# Editing a minibinder against a glutaredoxin family protein from Actinomycetota

Target sequence: MVVLTRAGCHLCDDAIAIVQAVCAETGDTWATRDIDADPELRRRYTDEVPVTFVDGAQHDYWRVDPSRLRTALTARRR

Starting binder, 86 residues: SEEERRALMRRIRKRFDELVEELAAGLSPEDGRRMNLALASAMIYVVQHGDVAETRRRFEAAVEEFPAELRAIAREIFERLLALAQ

Predicted structure:
């Protein structure tokens, strides 16, 4: 899964901590992308970060609920 | 409208970041995550639905089990953000 982030973003730090913990449990890989390094990502997502994507589909924005994320990652394996 | 929704998202997010820095900088990482999940969920709801009364009901349910000090901080930020949607 991918997390779109920005430097100095408290919500992004929270999201990363949750994503790291859930992915460690499920065995899923994850990565971050800094939207400020890509003008198109900055333009599109600047008000929504953190934005989470599961298999290229947007999962949520601003928040990560551990239960909802775990369900989304587990459901796609079935 | 989609334009109105996006304009509200911009205003809420900018103010969210300001208020968290001002009022919640001293929270532990765990307490900050609990508060931010509740606040963000409420703000997503009001951005998507515009229903202030239901947003308030959902927020109060989410913070019901918070320690009193954490709940007070969360409520202060919530009310300032909700005002942007009214």
């Amino acid at each position: 899964m991918v997390v779109l982030t920005r430097a100095g973003c408290h919500l992004c730090d929270d999201a990363i901590a949750i994503v790291q913990a859930v992915c460690a449990e499920t065995g899923d890989t994850w990565a971050t992308r800094d939207i400020d390094a890509d003008p198109e990502l900055r333009r599109r997502y600047t008000d929504e970060v953190p934005v989470t994507f599961v298999d290229g589909a947007q999962h949520d924005y601003w928040r990560v609920d551990p239960s909802r994320l775990r369900t989304a990652l587990t459901a796609r394996r079935r | 409208s989609e334009e109105e929704r996006r304009a509200l998202m911009r205003r809420i997010r900018k103010r969210f970041d300001e208020l968290v820095e001002e009022l919640a900088a001293g929270l532990s990482p765990e307490d900050g995550r609990r508060m931010n999940l509740a606040l963000a969920s409420a703000m997503i709801y009001v951005v998507q639905h515009g229903d202030v009364a239901e947003t308030r009901r959902r927020f109060e349910a989410a913070v019901e089990e918070f320690p009193a000090e954490l709940r007070a901080i969360a409520r202060e930020i919530f009310e300032r953000l909700l005002a942007l949607a009214q």

The site comprised target L11, D14, R44, D47 and E48 in helices, D60 and Y61 in strands, and C9, V49 and W62 through D65 in loops. The binder faced it with helices 1 and 2, starting with M9, I12, R13, A40, M43 and I44 gathered around target W62.

All structures and binding effects described here were computed, not measured. Each candidate was made from, and compared with, the best design so far, called the parent sequence. Residues belong to the binder unless labelled as the target's.

## 1. K14R

K14R improved the modelled interface. On helix 1, lysine had made no steady target contact, whereas arginine formed a salt bridge with target D47, and neighbouring R13 began packing against the same aspartate. Since the charge was unchanged, arginine's reach and broad guanidinium group probably made the difference. This became the parent sequence.

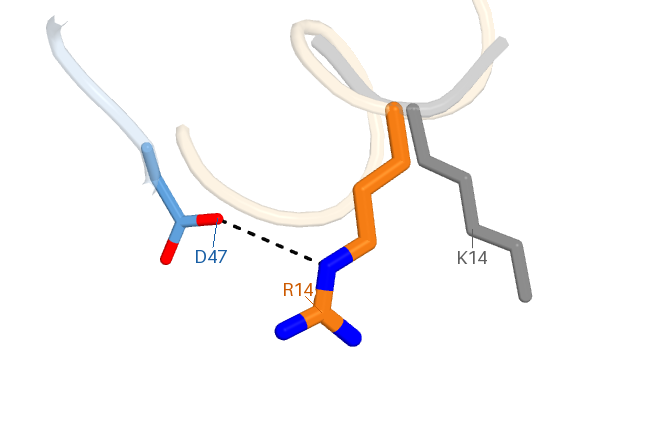
K14R beside target D47, with the old side chain gray, the new one orange and target residues blue. These views use one predicted model apiece and draw its polar contacts as dashes; a bond that most other predictions lack is treated as absent in the text.

## 2. Q48E, E64A

With Q48E and E64A, predicted affinity was essentially unchanged. On helix 2, Q48 had only grazed target Y61, while glutamate hydrogen-bonded to it. Position 64, on helix 3, made no steady contact either way. The new bond brought no evident net gain, and neither edit was kept.

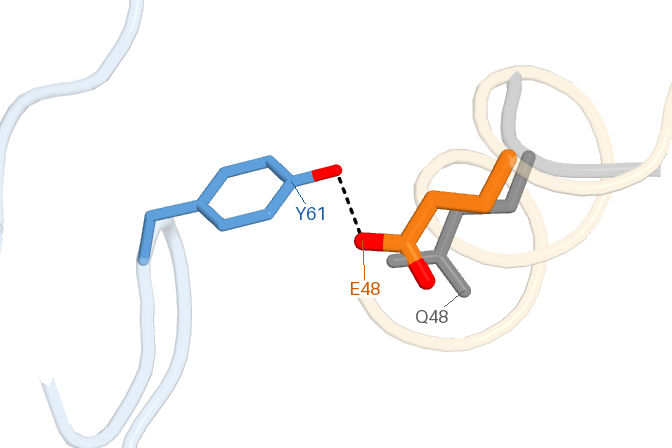
Position 48 before and after Q48E, with target Y61.

## 3. A25G, L37W, Q48E, E65D

The candidate carrying A25G, L37W, Q48E and E65D outperformed the parent sequence in silico. L37, on helix 2, had rested against target R63; tryptophan also reached target D65 and hydrogen-bonded to the backbone of target V64. E48 bonded to and packed against target Y61, while loop positions 25 and 65 had no steady contacts. Elsewhere, A40 gained packing with target R63, and R6 came near the like-charged target R44.

Broader coverage by the aromatic ring was a plausible source of the gain, though it was not isolated. All four edits were carried forward.

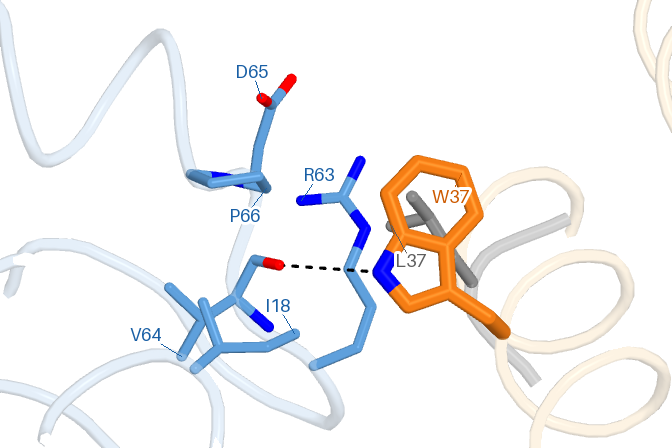
L37W among target I18, R63, V64, D65 and P66.

## 4. R6E, R14E, F16I, S41W

The predicted effect of R6E, R14E, F16I and S41W was strongly negative, and no reliable pose emerged. R14E put an acid where arginine had paired with target D47, F16I removed the ring lying against target L11, and S41W replaced a small hydrogen-bond partner of target R63 with a bulky one. Any of these could have outweighed relief of the repulsion between R6 and target R44.

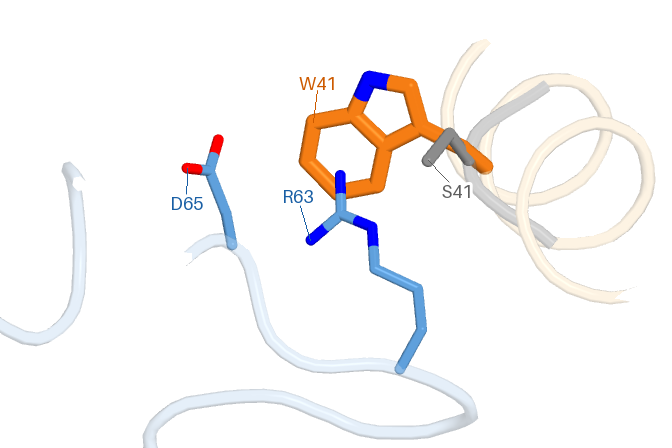
S41W near target R63 and D65, with the candidate laid onto the parent's pose.

## 5. R6Q, I12Q, F16L, I44L

R6Q, I12Q, F16L and I44L together gave a much poorer predicted binder, with no dependable placement. Besides neutralising position 6, they altered the hydrophobic contacts of I12 with target W62, F16 with target L11, and I44 with target Y61, W62 and R63. Polar glutamine beside the tryptophan may have been costly, but its share could not be separated.

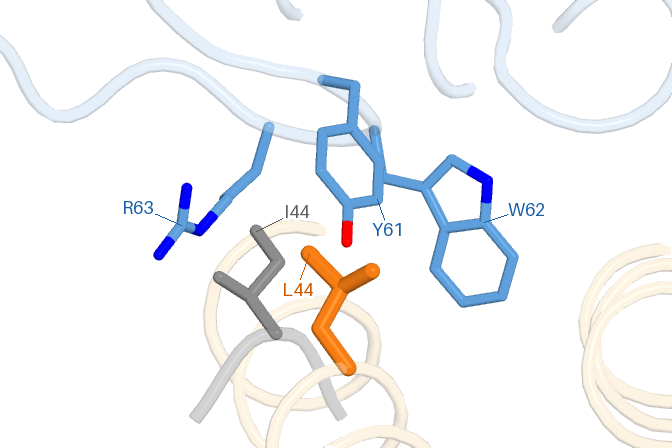
I44L alongside target Y61, W62 and R63.

## 6. R14H, I44L

The modelled interface deteriorated sharply with R14H and I44L. Shorter, largely neutral histidine lost the salt bridge to target D47. Leucine kept isoleucine's partners, although E48 stopped packing against target Y61 and R6 no longer sat close to target R44. The missing salt bridge was a likely contributor, but leucine's different shape could also have mattered.

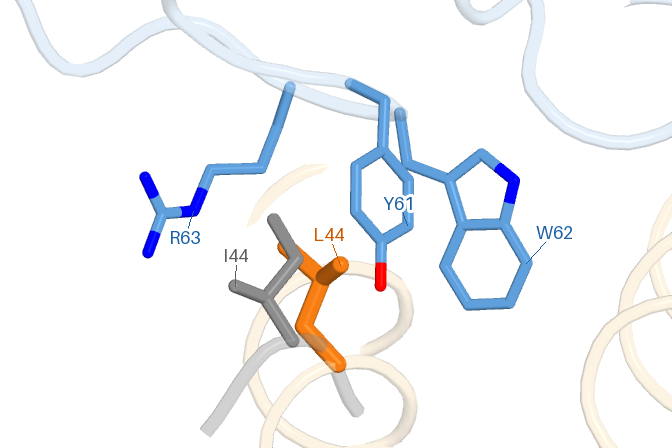
The I44L edit with target Y61, W62 and R63.

## 7. R6L, R13H, A40Y, E48A

Predicted affinity was far lower after R6L, R13H, A40Y and E48A, and the binder's position was uncertain. R13 had touched target L11, D47 and W62 and hydrogen-bonded to the backbone of target V49, a span histidine would struggle to match. Tyrosine may have crowded target R63, while A48 could not retain the bond to target Y61.

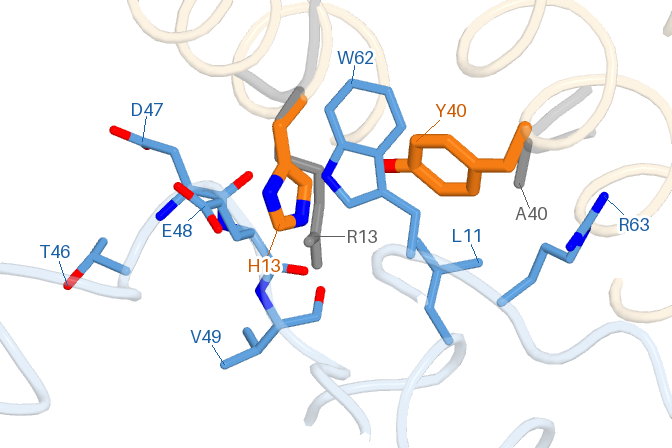
R13H and A40Y overlaid on the parent's pose, near target L11, D47, V49, W62 and R63.

## 8. R5N, R13Q, R33Q, E48N

Combining R5N, R13Q, R33Q and E48N produced a candidate that greatly underperformed in silico and lacked a trustworthy pose. R5 had only brushed target Y61, but E48 had bonded to it. R13 and R33 had lain against target D47 and D14 respectively, so losing their length and positive charge plausibly hurt on this acidic surface.

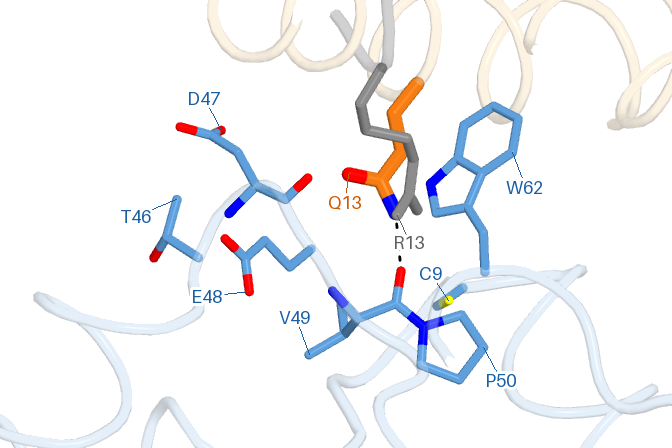
R13Q surrounded by target C9, D47, V49, W62 and their neighbours.

## 9. W37F, I44Q

W37F with I44Q yielded a better predicted binder. Phenylalanine kept the packing against target R63 and D65 but gave up the bond to target V64. Where I44 had only packed, glutamine hydrogen-bonded to target D60, R63 and the backbone of target Y61. An amide both donates and accepts hydrogen bonds, which probably suited this mixed-charge patch, though neither edit was tested alone. Both entered the parent sequence.

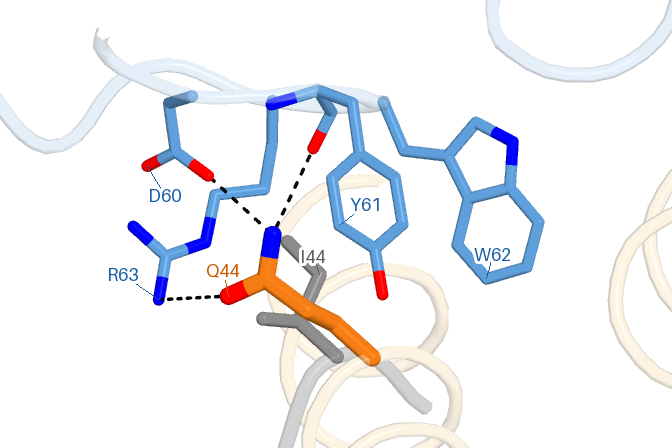
I44Q facing target D60, Y61, W62 and R63.

## 10. A40R

A40R alone had a strongly negative predicted effect. Alanine had sat against target W62 and R63, and with arginine no credible complex was obtained. The likely explanation was too little room, perhaps compounded by repulsion from target R63.

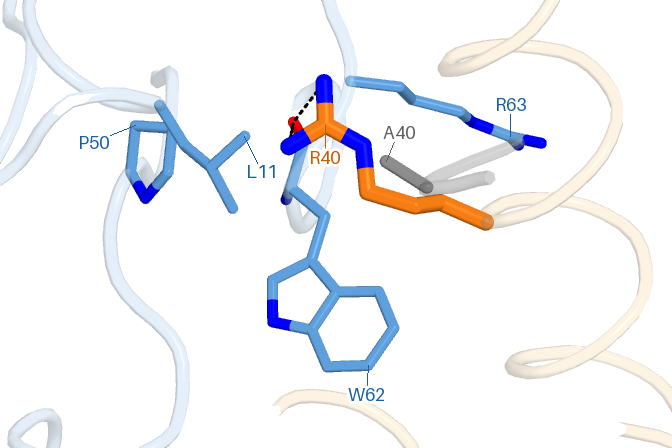
A40R amid target L11, P50, W62 and R63.

## 11. F16M

F16M left predicted affinity about level. Phenylalanine had packed against target L11, whereas flexible methionine scarcely reached it, suggesting that the ring was not essential. The parent sequence retained F16.

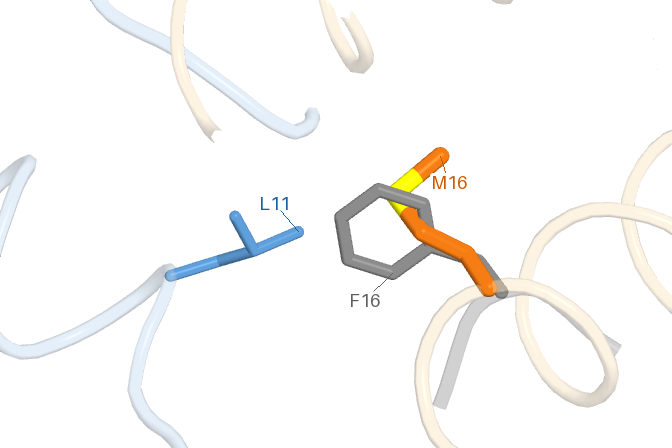
F16M next to target L11.

## 12. Q44E

With Q44E, the modelled interface deteriorated greatly. Glutamate formed a salt bridge with target R63 but lost glutamine's hydrogen bonds to target D60 and the backbone of target Y61. R10 also lost its salt bridge to target D47. A carboxylate has no hydrogen to donate and would repel target D60, which probably outweighed the new charge pair.

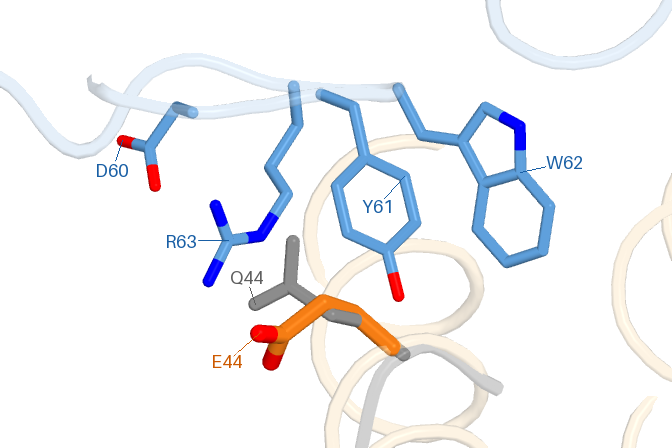
Q44E beside target D60, Y61, W62 and R63.

## 13. N36V, E48Y

The pair N36V and E48Y underperformed by a wide margin in silico, leaving the pose unresolved. N36 had packed against target L11, and E48 had bonded to target Y61. Branched valine may have fitted helix 2 poorly, or tyrosine may have been too large, but the contacts did not settle the cause.

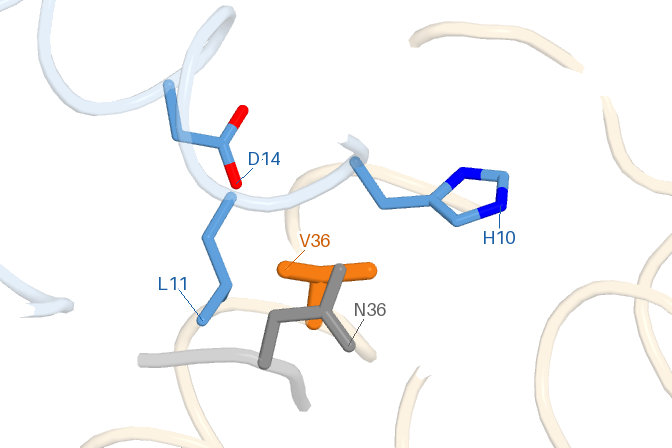
N36V near target H10, L11 and D14.

## 14. R10A, R14A, N36F, F37R

R10A, R14A, N36F and F37R made predicted affinity much lower, with no convincing binding arrangement. The alanines removed the side chains that formed salt bridges with target D47. N36F added bulk beside target L11, and F37R put a positive charge where the ring had covered target R63. Each was a plausible liability.

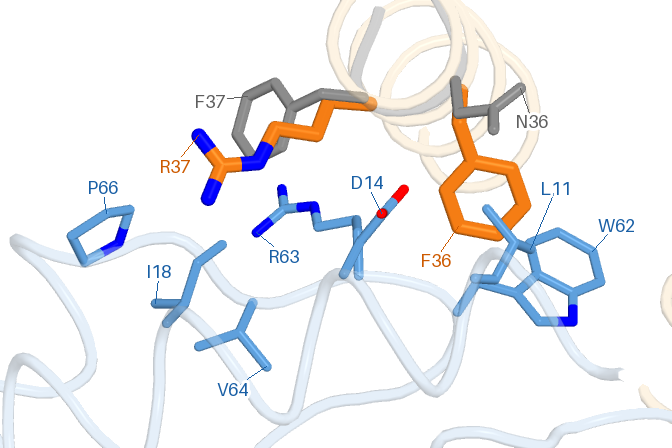
F37R and N36F superimposed on the parent's pose, near target L11, D14, W62 and R63.

## 15. I12Y, F37Y, A40L, Q44L

A far poorer predicted binder resulted from I12Y, F37Y, A40L and Q44L. Y37 added contact with target V64 and L40 with target L11, but Y12 lost target W62, and L44 offered only packing in place of glutamine's hydrogen bonds. M9 also lost contact with target E48, as did R13 and R14 with target D47. Added bulk may have displaced helix 1.

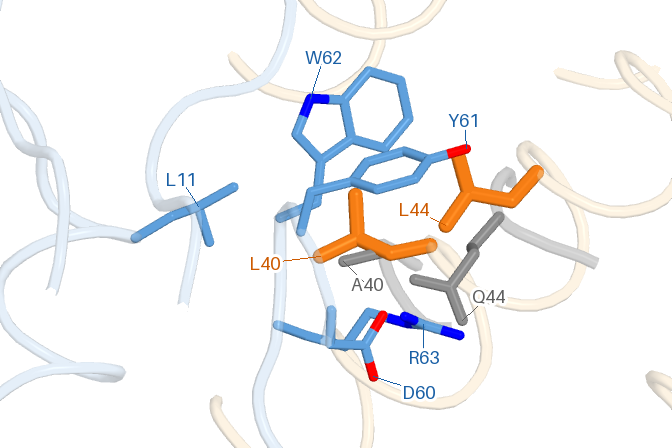
Q44L and A40L with target L11, D60, Y61, W62 and R63.

## 16. R13F, F16V, A40I, S41H

For R13F, F16V, A40I and S41H, the predicted effect was heavily negative, and the binder could not be placed reliably. Phenylalanine could not reproduce R13's bond to the backbone of target V49, and valine shortened the reach toward target L11. Larger residues at 40 and 41 may have crowded target W62 and R63.

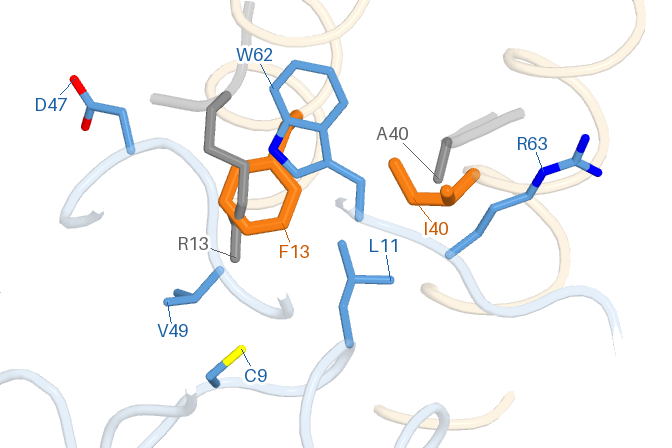
R13F and A40I among target C9, L11, D47, V49, W62 and R63.

## 17. R13M, N36P, A40K, Q44R

Predicted affinity fell far lower with R13M, N36P, A40K and Q44R, and the pose was again uncertain. Methionine lacked R13's hydrogen-bond donors, proline risked distorting helix 2 beside target L11, and K40 and R44 brought positive charge to positions that had contacted target R63. No single cause could be assigned.

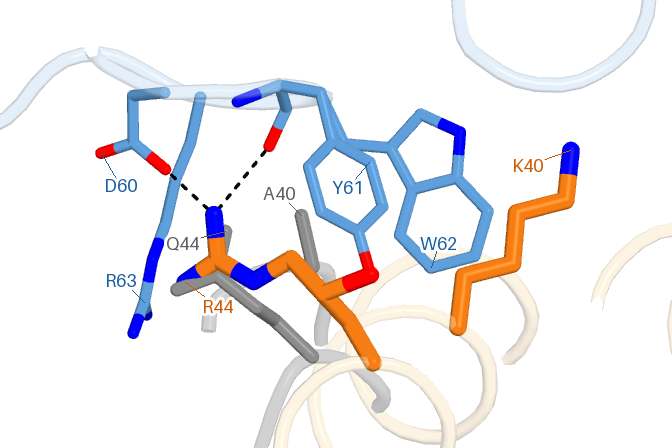
Q44R and A40K by target D60, Y61, W62 and R63.

## 18. R6H

R6H performed about as well as the parent sequence in silico. Arginine had lightly touched target R44 and E48, and histidine brushed only the latter, consistent with a peripheral role. The edit was not kept.

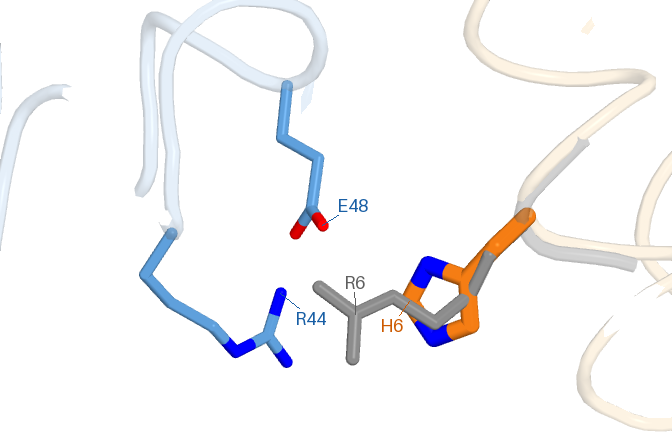
R6H near target R44 and E48.

## The best design and what the target wants

Candidate 9 was the best overall, a far better predicted binder than the start, with a confidently modelled interface. Its net edits were K14R, A25G, L37F, I44Q, Q48E and E65D.

Final sequence: SEEERRALMRRIRRRFDELVEELAGGLSPEDGRRMNFALASAMQYVVEHGDVAETRRRFEAAVEDFPAELRAIAREIFERLLALAQ

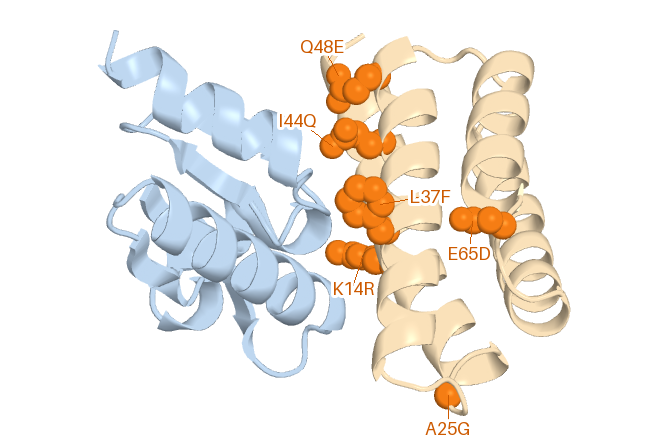
The final complex, with the target pale blue, the binder pale orange and side chains differing from the start as orange spheres.

On helix 1, the predictions favored arginines at 10, 13 and 14 around target D47, with R13 also bonding to the backbone of target V49; only R14 was tested in isolation. The best design kept hydrophobic M9, I12, M43 and V47 against target W62, and F16 and N36 against target L11. Positions 6 and 16 each tolerated a substitution.

On helix 2, the predictions favored an aromatic ring at 37 over target R63 and D65, small residues at 40 and 41, and a neutral amide at 44 linking target D60, Y61 and R63. E48 bonded to target Y61, though its separate benefit was unproven. The clearest things to avoid were arginine at 40 and glutamate at 44. Evidence from combined edits also argued against other bulky residues at 40 and against removing the arginines facing target D47.